Designing a minibinder against DsrE

The target, sulfur reduction protein DsrE from Cytophagales: MKFLLPFLLVASLSAFSQRQFPEIDSFGGVFPIPEAEQLVDPNKKYKVVFDITSAPKNQTTEMNPGFESVARFINLHGLAGVKKENLEIAVVIHFQATPTVLSDESFLTEYKEKNPNTEVINKLAENGVKFYVCGQSLRMRKLVDYKRNSNISVAHGAILALSHFQSLGYSLMTLH

The starting binder, 68 residues long: QMNKDQVENLAKELFPEPGTEAGKQFILDLYKKNGRITASDLRKVRAYAKKHGIKEDKYIMEEALMNL

Predicted structure:
Amino acid sequence: MKFLLPFLLVASLSAFSQRQFPEIDSFGGVFPIPEAEQLVDPNKKYKVVFDITSAPKNQTTEMNPGFESVARFINLHGLAGVKKENLEIAVVIHFQATPTVLSDESFLTEYKEKNPNTEVINKLAENGVKFYVCGQSLRMRKLVDYKRNSNISVAHGAILALSHFQSLGYSLMTLH
Amino acid sequence: QMNKDQVENLAKELFPEPGTEAGKQFILDLYKKNGRITASDLRKVRAYAKKHGIKEDKYIMEEALMNL
Repeated sequence: MKFLLPFLLVASLSAFSQRQFPEIDSFGGVFPIPEAEQLVDPNKKYKVVFDITSAPKNQTTEMNPGFESVARFINLHGLAGVKKENLEIAVVIHFQATPTVLSDESFLTEYKEKNPNTEVINKLAENGVKFYVCGQSLRMRKLVDYKRNSNISVAHGAILALSHFQSLGYSLMTLH
Repeated sequence: QMNKDQVENLAKELFPEPGTEAGKQFILDLYKKNGRITASDLRKVRAYAKKHGIKEDKYIMEEALMNL
């Protein structure tokens, strides 16, 4: 009896304090919040399109924080009990974020680094996230002829893609 | 509205060549004064660069104006 009580106490404290990854492993970790108000219906479908335009200071070596925010959004919904099949996510990449779409091969050629975004993009795509890059941004940045990450589709333009998803009932979330 | 890091990245992208630092500084000074960069500010940057013979990346300028 005495050994069981200390074990339960330690296990309880560890569970409440630990960062969790309910849906997307390794990215966008979330903490359980027992006092949180339930703000989602676990059986409702949620559709969100993310608009990612910014870049971190050291964008050739640092993952774009926008992708981690997408992962965290998915993990928060998982934490709140929304089933993975009820969460539909699209991501539109343009402006300063455009270089994140390059393959590792192309990124290594241009920057002498592996693309720091490849792992998170691929993991999000494996979990059903749809990625689009602005074709106008690719052209203006002279990246059209580079090999792209195979999980990313090209849109004619970012605003066309954003309009398309909103017309399908997606809520717009702008990440800076 | 661009944050500080985005404005600094834009300055580097618009004026990547040696000898164009006056263009970078002009953008950074506008941001410091106003706390933001507007499409009107970018048009002032373009006019400044043209007046002083400072080479700018015209495609990056067009893209920035599209996103502001």

The site on the target combined loop residues, including Thr53 to Ala55 and His94 to Gln96, with a helical stretch carrying Ser137, Met140 and Arg141. The binder met it mainly through its first and fourth helices. Every structure and every verdict on binding here came from prediction, with nothing measured. Each step was built on the parent, meaning the best design up to that point, and compared with it.

Step 1. E63K changed Glu63, in the binder's fourth helix, which lay against the target's Phe95, Ser137, Met140 and Arg141, with a hydrogen bond to Ser137 and a salt bridge to Arg141. Predicted binding was greatly reduced, and no reliable pose emerged. Lysine probably failed because it put a positive charge beside the arginine.

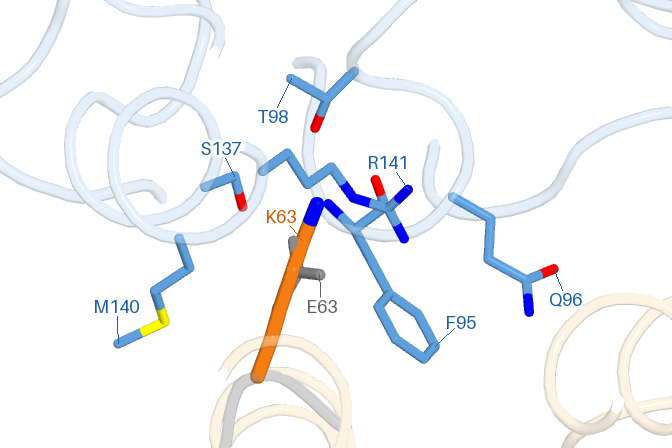
E63K laid onto the parent's pose near target Phe95, Ser137, Met140 and Arg141, with the old side chain gray, the new one orange and target residues blue. In every panel, a dashed line is a polar contact in that particular model; the text goes by what most predictions agree on, which may be fewer bonds.

Step 2. E63V put a small, branched hydrocarbon in place of the same glutamate, the partner of target Ser137 and Arg141. The variant was predicted to bind far worse and could not be placed with confidence. Valine brought no positive charge, which suggested that losing the carboxylate was costly in itself.

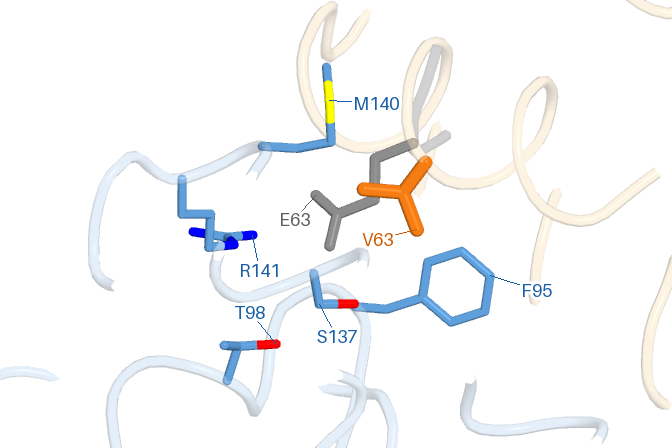
E63V beside target Phe95, Ser137, Met140 and Arg141.

Step 3. N9W replaced Asn9, in the binder's first helix, which formed a hydrogen bond to the backbone of target Ala55. The replacement was computed to be strongly unfavorable, leaving the pose uncertain. The large, rigid indole may not have fitted against the target's loops.

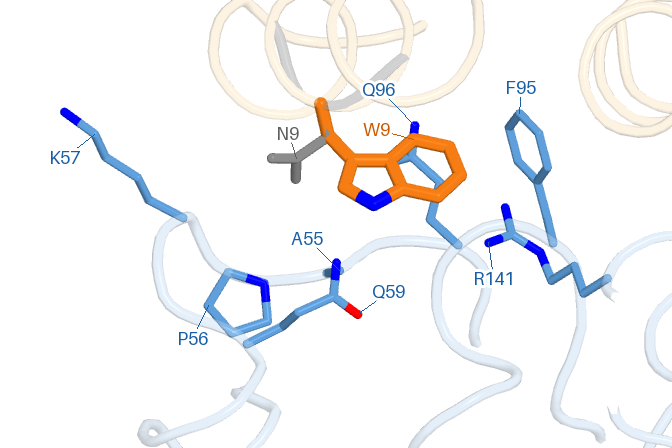
N9W laid onto the parent's pose near target Ala55, Gln59 and Gln96.

Step 4. E63I exchanged the binder's Glu63, with its polar bonds and its packing against target Phe95 and Met140, for isoleucine. Predicted binding was sharply reduced, with no dependable pose. Extra hydrocarbon apparently could not compensate for the missing bonds to Ser137 and Arg141.

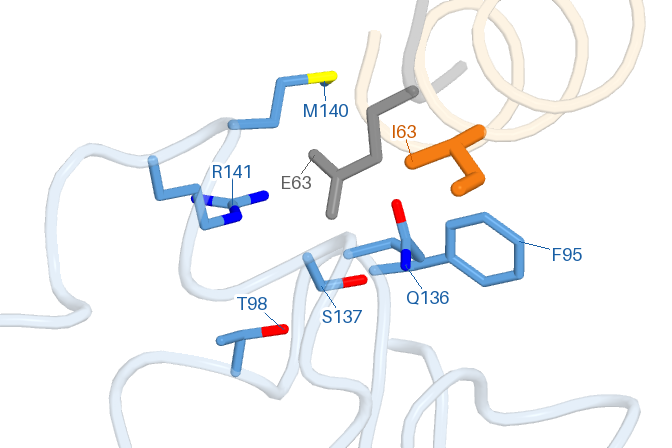
E63I among target Phe95, Ser137, Met140 and Arg141.

Step 5. N9L substituted leucine for the binder's Asn9, the residue bonded to the backbone of target Ala55. This design was predicted to bind better and became the parent. Leu9 packed against target Gln96, while the binder gained hydrogen bonds from Gln6 to Ser54 and from Glu13 to Gln96. A moderately sized nonpolar side chain may have seated the first helix better than the backbone bond had.

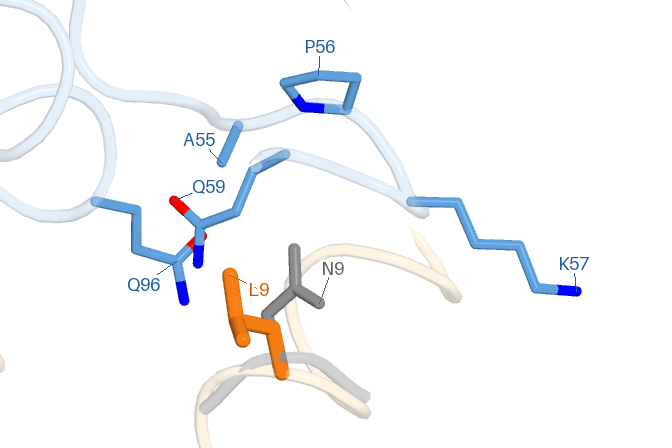
N9L with target Ala55, Gln59 and Gln96.

Step 6. E13M altered Glu13, in the binder's first helix, which made a salt bridge to target Arg141 and a hydrogen bond to Gln96. The change was computed to be highly unfavorable, and the complex had no trustworthy pose. Methionine has a similar reach but no charge, so Arg141 seemed to favor a second acidic partner.

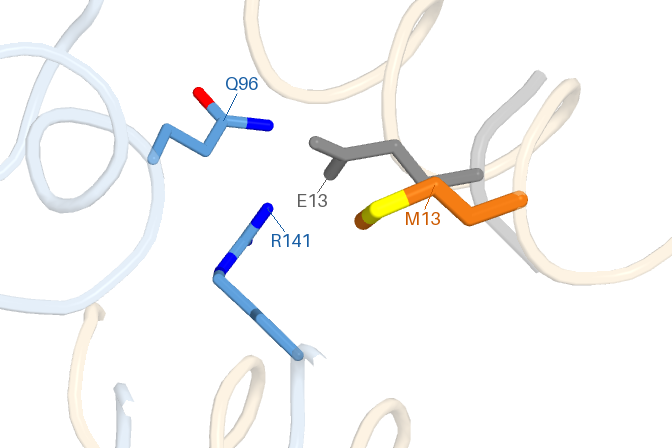
E13M laid onto the parent's pose beside target Gln96 and Arg141.

Step 7. M2K, Q6M, L9W and E63T came together. In the parent, Met2 touched target Phe95, Gln6 bonded to Ser54 and Gln96, and Leu9 lay against Gln96, while Glu63 held Ser137, Arg141 and the Phe95 backbone. Predicted binding was much reduced, and no convincing pose was found. No single replacement could be blamed, although tryptophan at 9 and loss of the acid at 63 had each been damaging alone.

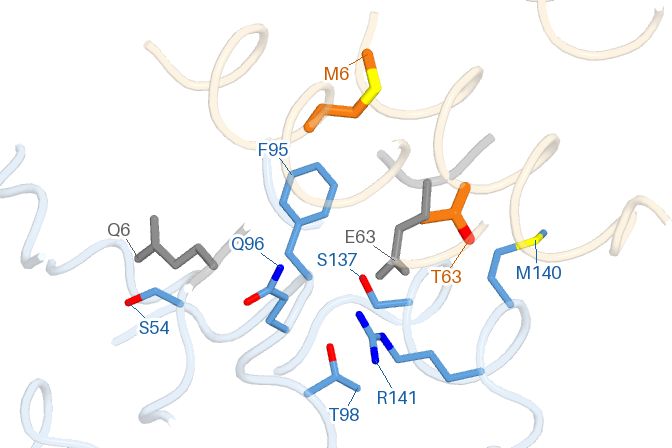
E63T and Q6M with target Ser54, Phe95, Gln96, Ser137 and Arg141.

Step 8. L9M swapped the binder's Leu9, which rested on target Gln96, for a more flexible nonpolar residue. Predicted binding was essentially unchanged, so the parent kept leucine. Met9 touched both Ala55 and Gln96, and binder Gln6 moved its hydrogen bond from Ser54 to Thr53 and packed on Gln96. The position appeared to accept either medium-sized hydrophobic side chain.

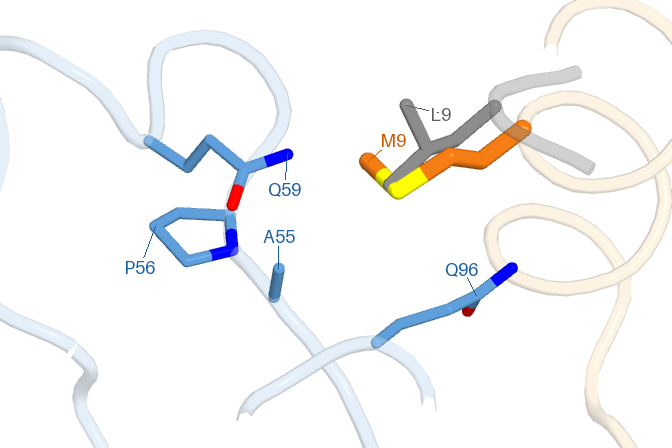
L9M near target Ala55, Gln59 and Gln96.

Step 9. E62W replaced Glu62, in the binder's fourth helix, which leaned on target Met140. The variant was predicted to bind much worse and lacked a credible pose. That packing contact did not explain so large a loss; the bulk of tryptophan or the removal of a negative charge may have mattered.

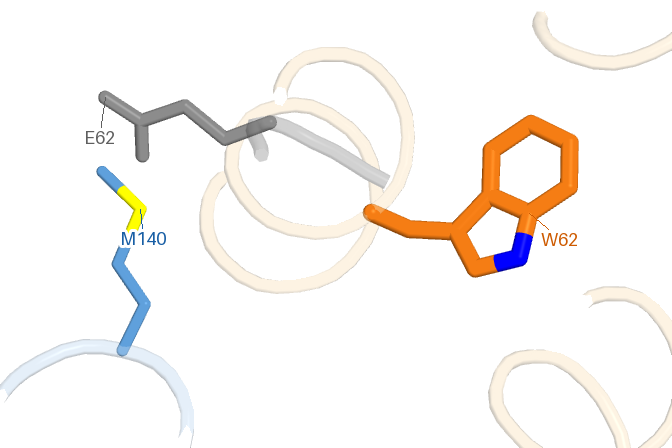
E62W laid onto the parent's pose next to target Met140.

Step 10. L10I, E13S, Y59W and A64G were combined. The binder's Leu10 had grazed target Phe95 and Gln96, Glu13 had bonded to Gln96 and Arg141, Tyr59 had touched Met140, and Ala64 had touched Phe95. The set was computed to be very unfavorable, with the pose unresolved. Losing the Glu13 charge was a plausible cause, as in step 6, but glycine at 64 could also have loosened the helix.

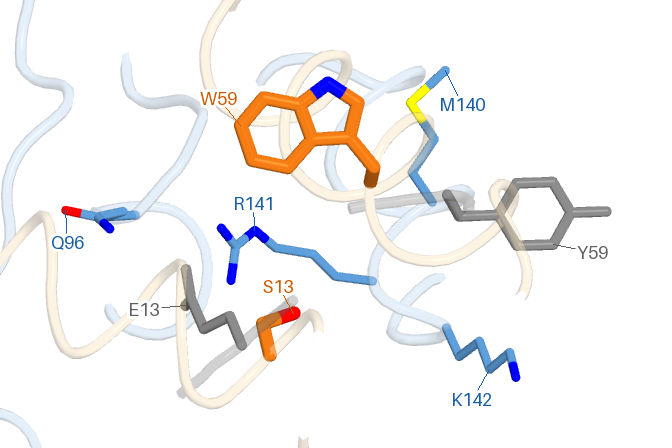
E13S and Y59W laid onto the parent's pose near target Gln96, Met140, Arg141 and Lys142.

Step 11. E63P introduced proline where the binder's Glu63 bonded to target Ser137, Arg141 and the Phe95 backbone. Predicted binding was heavily reduced, and the binder's position became uncertain. Besides removing the carboxylate, proline probably disturbed the fourth helix, since it lacks a backbone amide hydrogen.

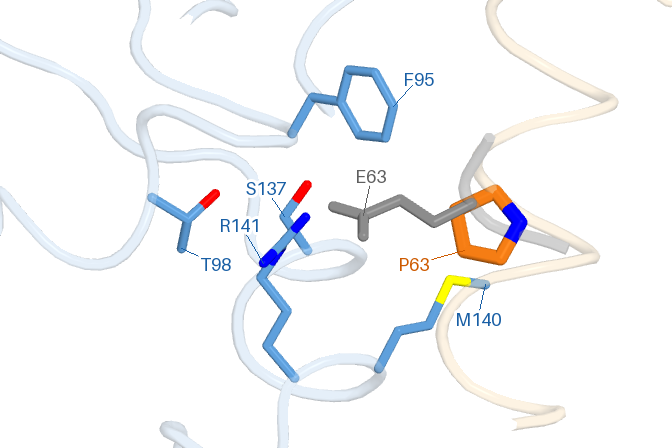
E63P with target Phe95, Ser137, Met140 and Arg141.

Step 12. Y59G removed the side chain of the binder's Tyr59, which packed against target Met140 in the parent. Predicted binding was improved, and the glycine was carried forward. Gly59 only brushed Met140, and the hydrogen bond from binder Glu13 to target Gln96 disappeared. These contacts did not account for the gain, though removing the ring may have relieved crowding.

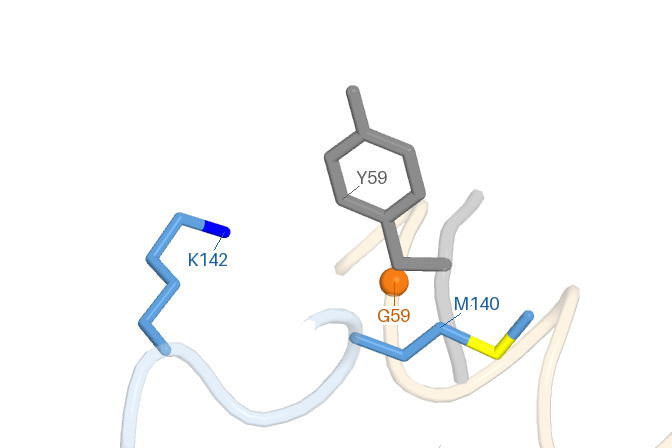
Y59G beside target Met140 and Lys142.

Step 13. E63D shortened the binder's Glu63, the partner of target Phe95, Ser137, Met140 and Arg141, by one methylene. Predicted binding stayed about level, and the parent was retained. Asp63 lost the bond to the Phe95 backbone but kept the packing, the Ser137 hydrogen bond and the Arg141 salt bridge. Set against the earlier replacements here, this implied that the carboxylate mattered more than its exact reach.

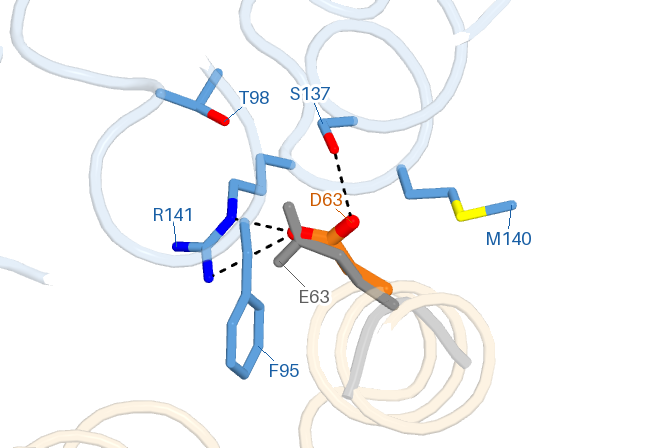
E63D among target Phe95, Ser137, Met140 and Arg141.

Step 14. I27A, I37M, E63D and N67Y were made at once. The binder's Ile27 and Ile37 had no lasting contact with the target, Glu63 held Ser137 and Arg141, and Asn67 hydrogen-bonded to His94 and touched Phe95. The combination was computed to be favorable, and all four replacements entered the parent. Tyr67 packed against Thr53, His94 and Phe95, Asp63 kept the bonds to Ser137 and Arg141, and binder Gln6 gained hydrogen bonds to Thr53. Ala27 and Met37 stayed out of the interface. Since E63D alone had been neutral, the broader aromatic packing at 67 was an attractive explanation, but no variant isolated it.

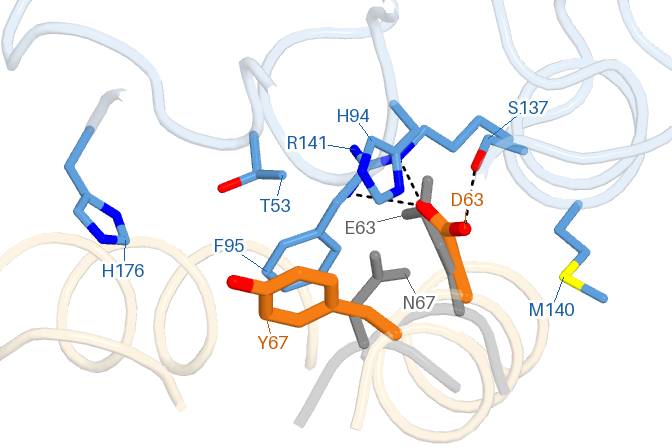
E63D and N67Y with target Thr53, His94, Phe95, Ser137 and Arg141.

Step 15. M2Y, G59W, D63W and Y67V were applied together. The parent's Met2 touched target Phe95, Gly59 skimmed Met140, Asp63 bonded to Ser137 and Arg141, and Tyr67 covered Thr53, His94 and Phe95. The result was predicted to bind far worse, without a reliable pose. Loss of the acid at 63 might have sufficed, though added bulk at 59 and the missing ring at 67 could have contributed.

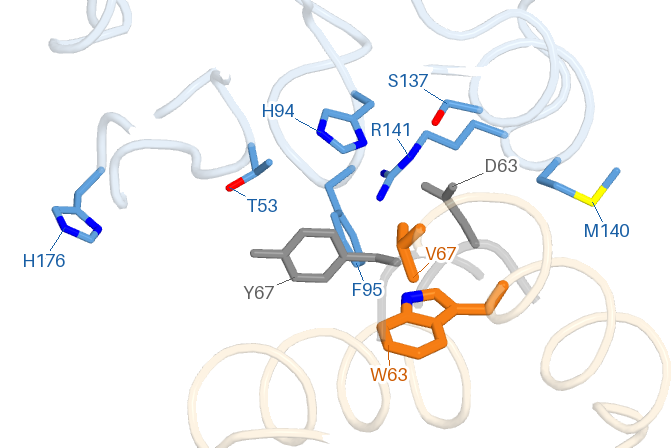
D63W and Y67V near target Thr53, His94, Phe95, Ser137 and Arg141.

Step 16. L9Q, M37I, D57N and G59D changed the binder's Leu9, which lay on target Gln96, two loop residues without steady target contact, and Gly59, at the edge of Met140. Predicted binding was greatly reduced, although a pose was still obtained. Gln9 packed on Gln96, and Asp59 touched Met140 and formed a salt bridge with Lys142. Binder Leu10 also packed on Phe95, and Glu13 regained its bond to Gln96. The added contacts left the loss unexplained, but it may have reflected the reversal of two earlier gains, a nonpolar residue at 9 and an absent side chain at 59.

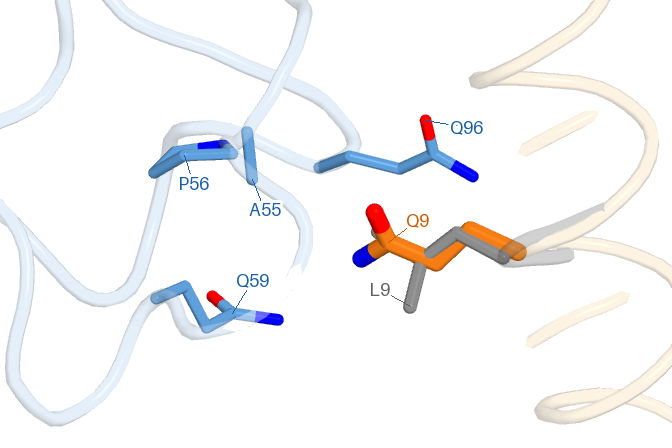
L9Q with target Ala55, Gln59 and Gln96.

Step 17. N3K, Q6K, I60L and Y67S formed one variant. The binder's Asn3 had lightly touched target His176, Gln6 had engaged Thr53, Ser54 and Gln96, Ile60 had packed on Arg141, and Tyr67 had lain on Thr53, His94 and Phe95. The set was computed to be strongly unfavorable and gave no clear pose. Losing the amide at 6 or the ring at 67 could have been responsible, but their effects were not separated.

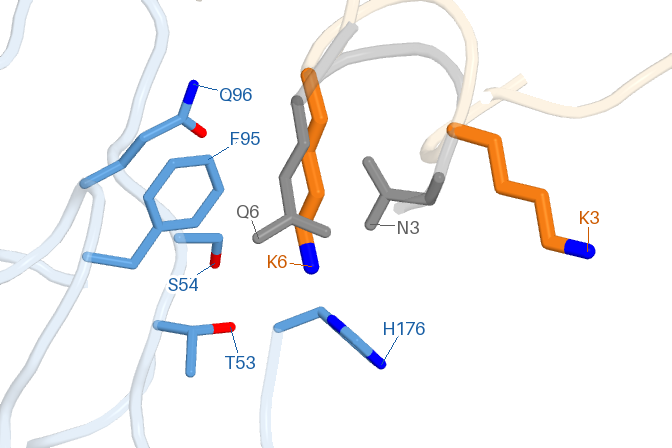
Q6K and N3K laid onto the parent's pose near target Thr53, Ser54, Gln96 and His176.

Step 18. N3V, Q6Y, L9S and G59M replaced the binder's Asn3, near target His176; Gln6, bonded to Thr53 and Gln96; Leu9, against Gln96; and Gly59, near Met140. This variant was predicted to bind much worse and could not be positioned reliably. Disruption of the first helix's hydrogen bonds and packing was a likely contributor, though no one replacement was singled out.

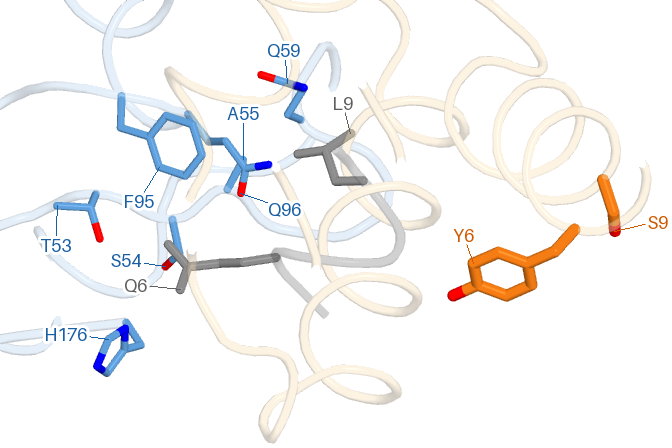
Q6Y and L9S with target Thr53, Ser54, Ala55 and Gln96.

The best design overall came from step 14 and carried N9L, I27A, I37M, Y59G, E63D and N67Y. It was predicted to bind far better than the start, with a confidently modelled interface.

Its sequence: QMNKDQVELLAKELFPEPGTEAGKQFALDLYKKNGRMTASDLRKVRAYAKKHGIKEDKGIMEDALMYL

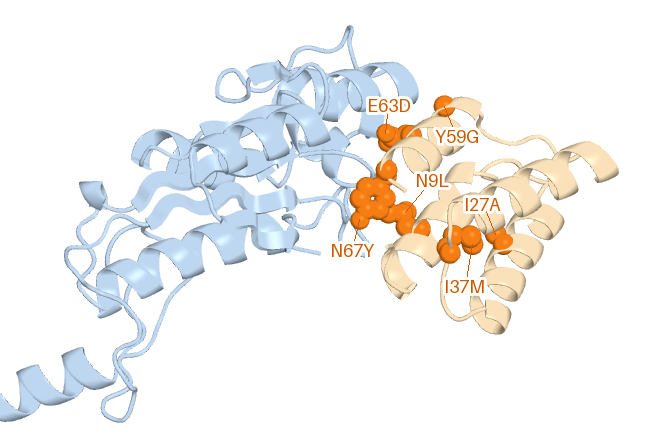
The whole final complex, with the target pale blue, the binder pale orange and side chains that differ from the start as orange spheres.

The predictions favored, above all, acidic partners for the target's Arg141: glutamate or aspartate at binder position 63, also bonded to Ser137, and glutamate at 13. They preferred leucine or methionine at 9, against target Gln96, and glycine over tyrosine at 59. With less direct support, they favored tyrosine at 67, against Thr53, His94 and Phe95, and keeping Gln6 for its hydrogen bonds to Thr53. The binder's Met2 and Ala64 completed the packing on target Phe95, Glu62 and Met66 lay on Met140, and Ile60 lay on Arg141. The predictions argued against removing either acid facing Arg141, placing lysine or proline at 63, and putting tryptophan at 9 or 62.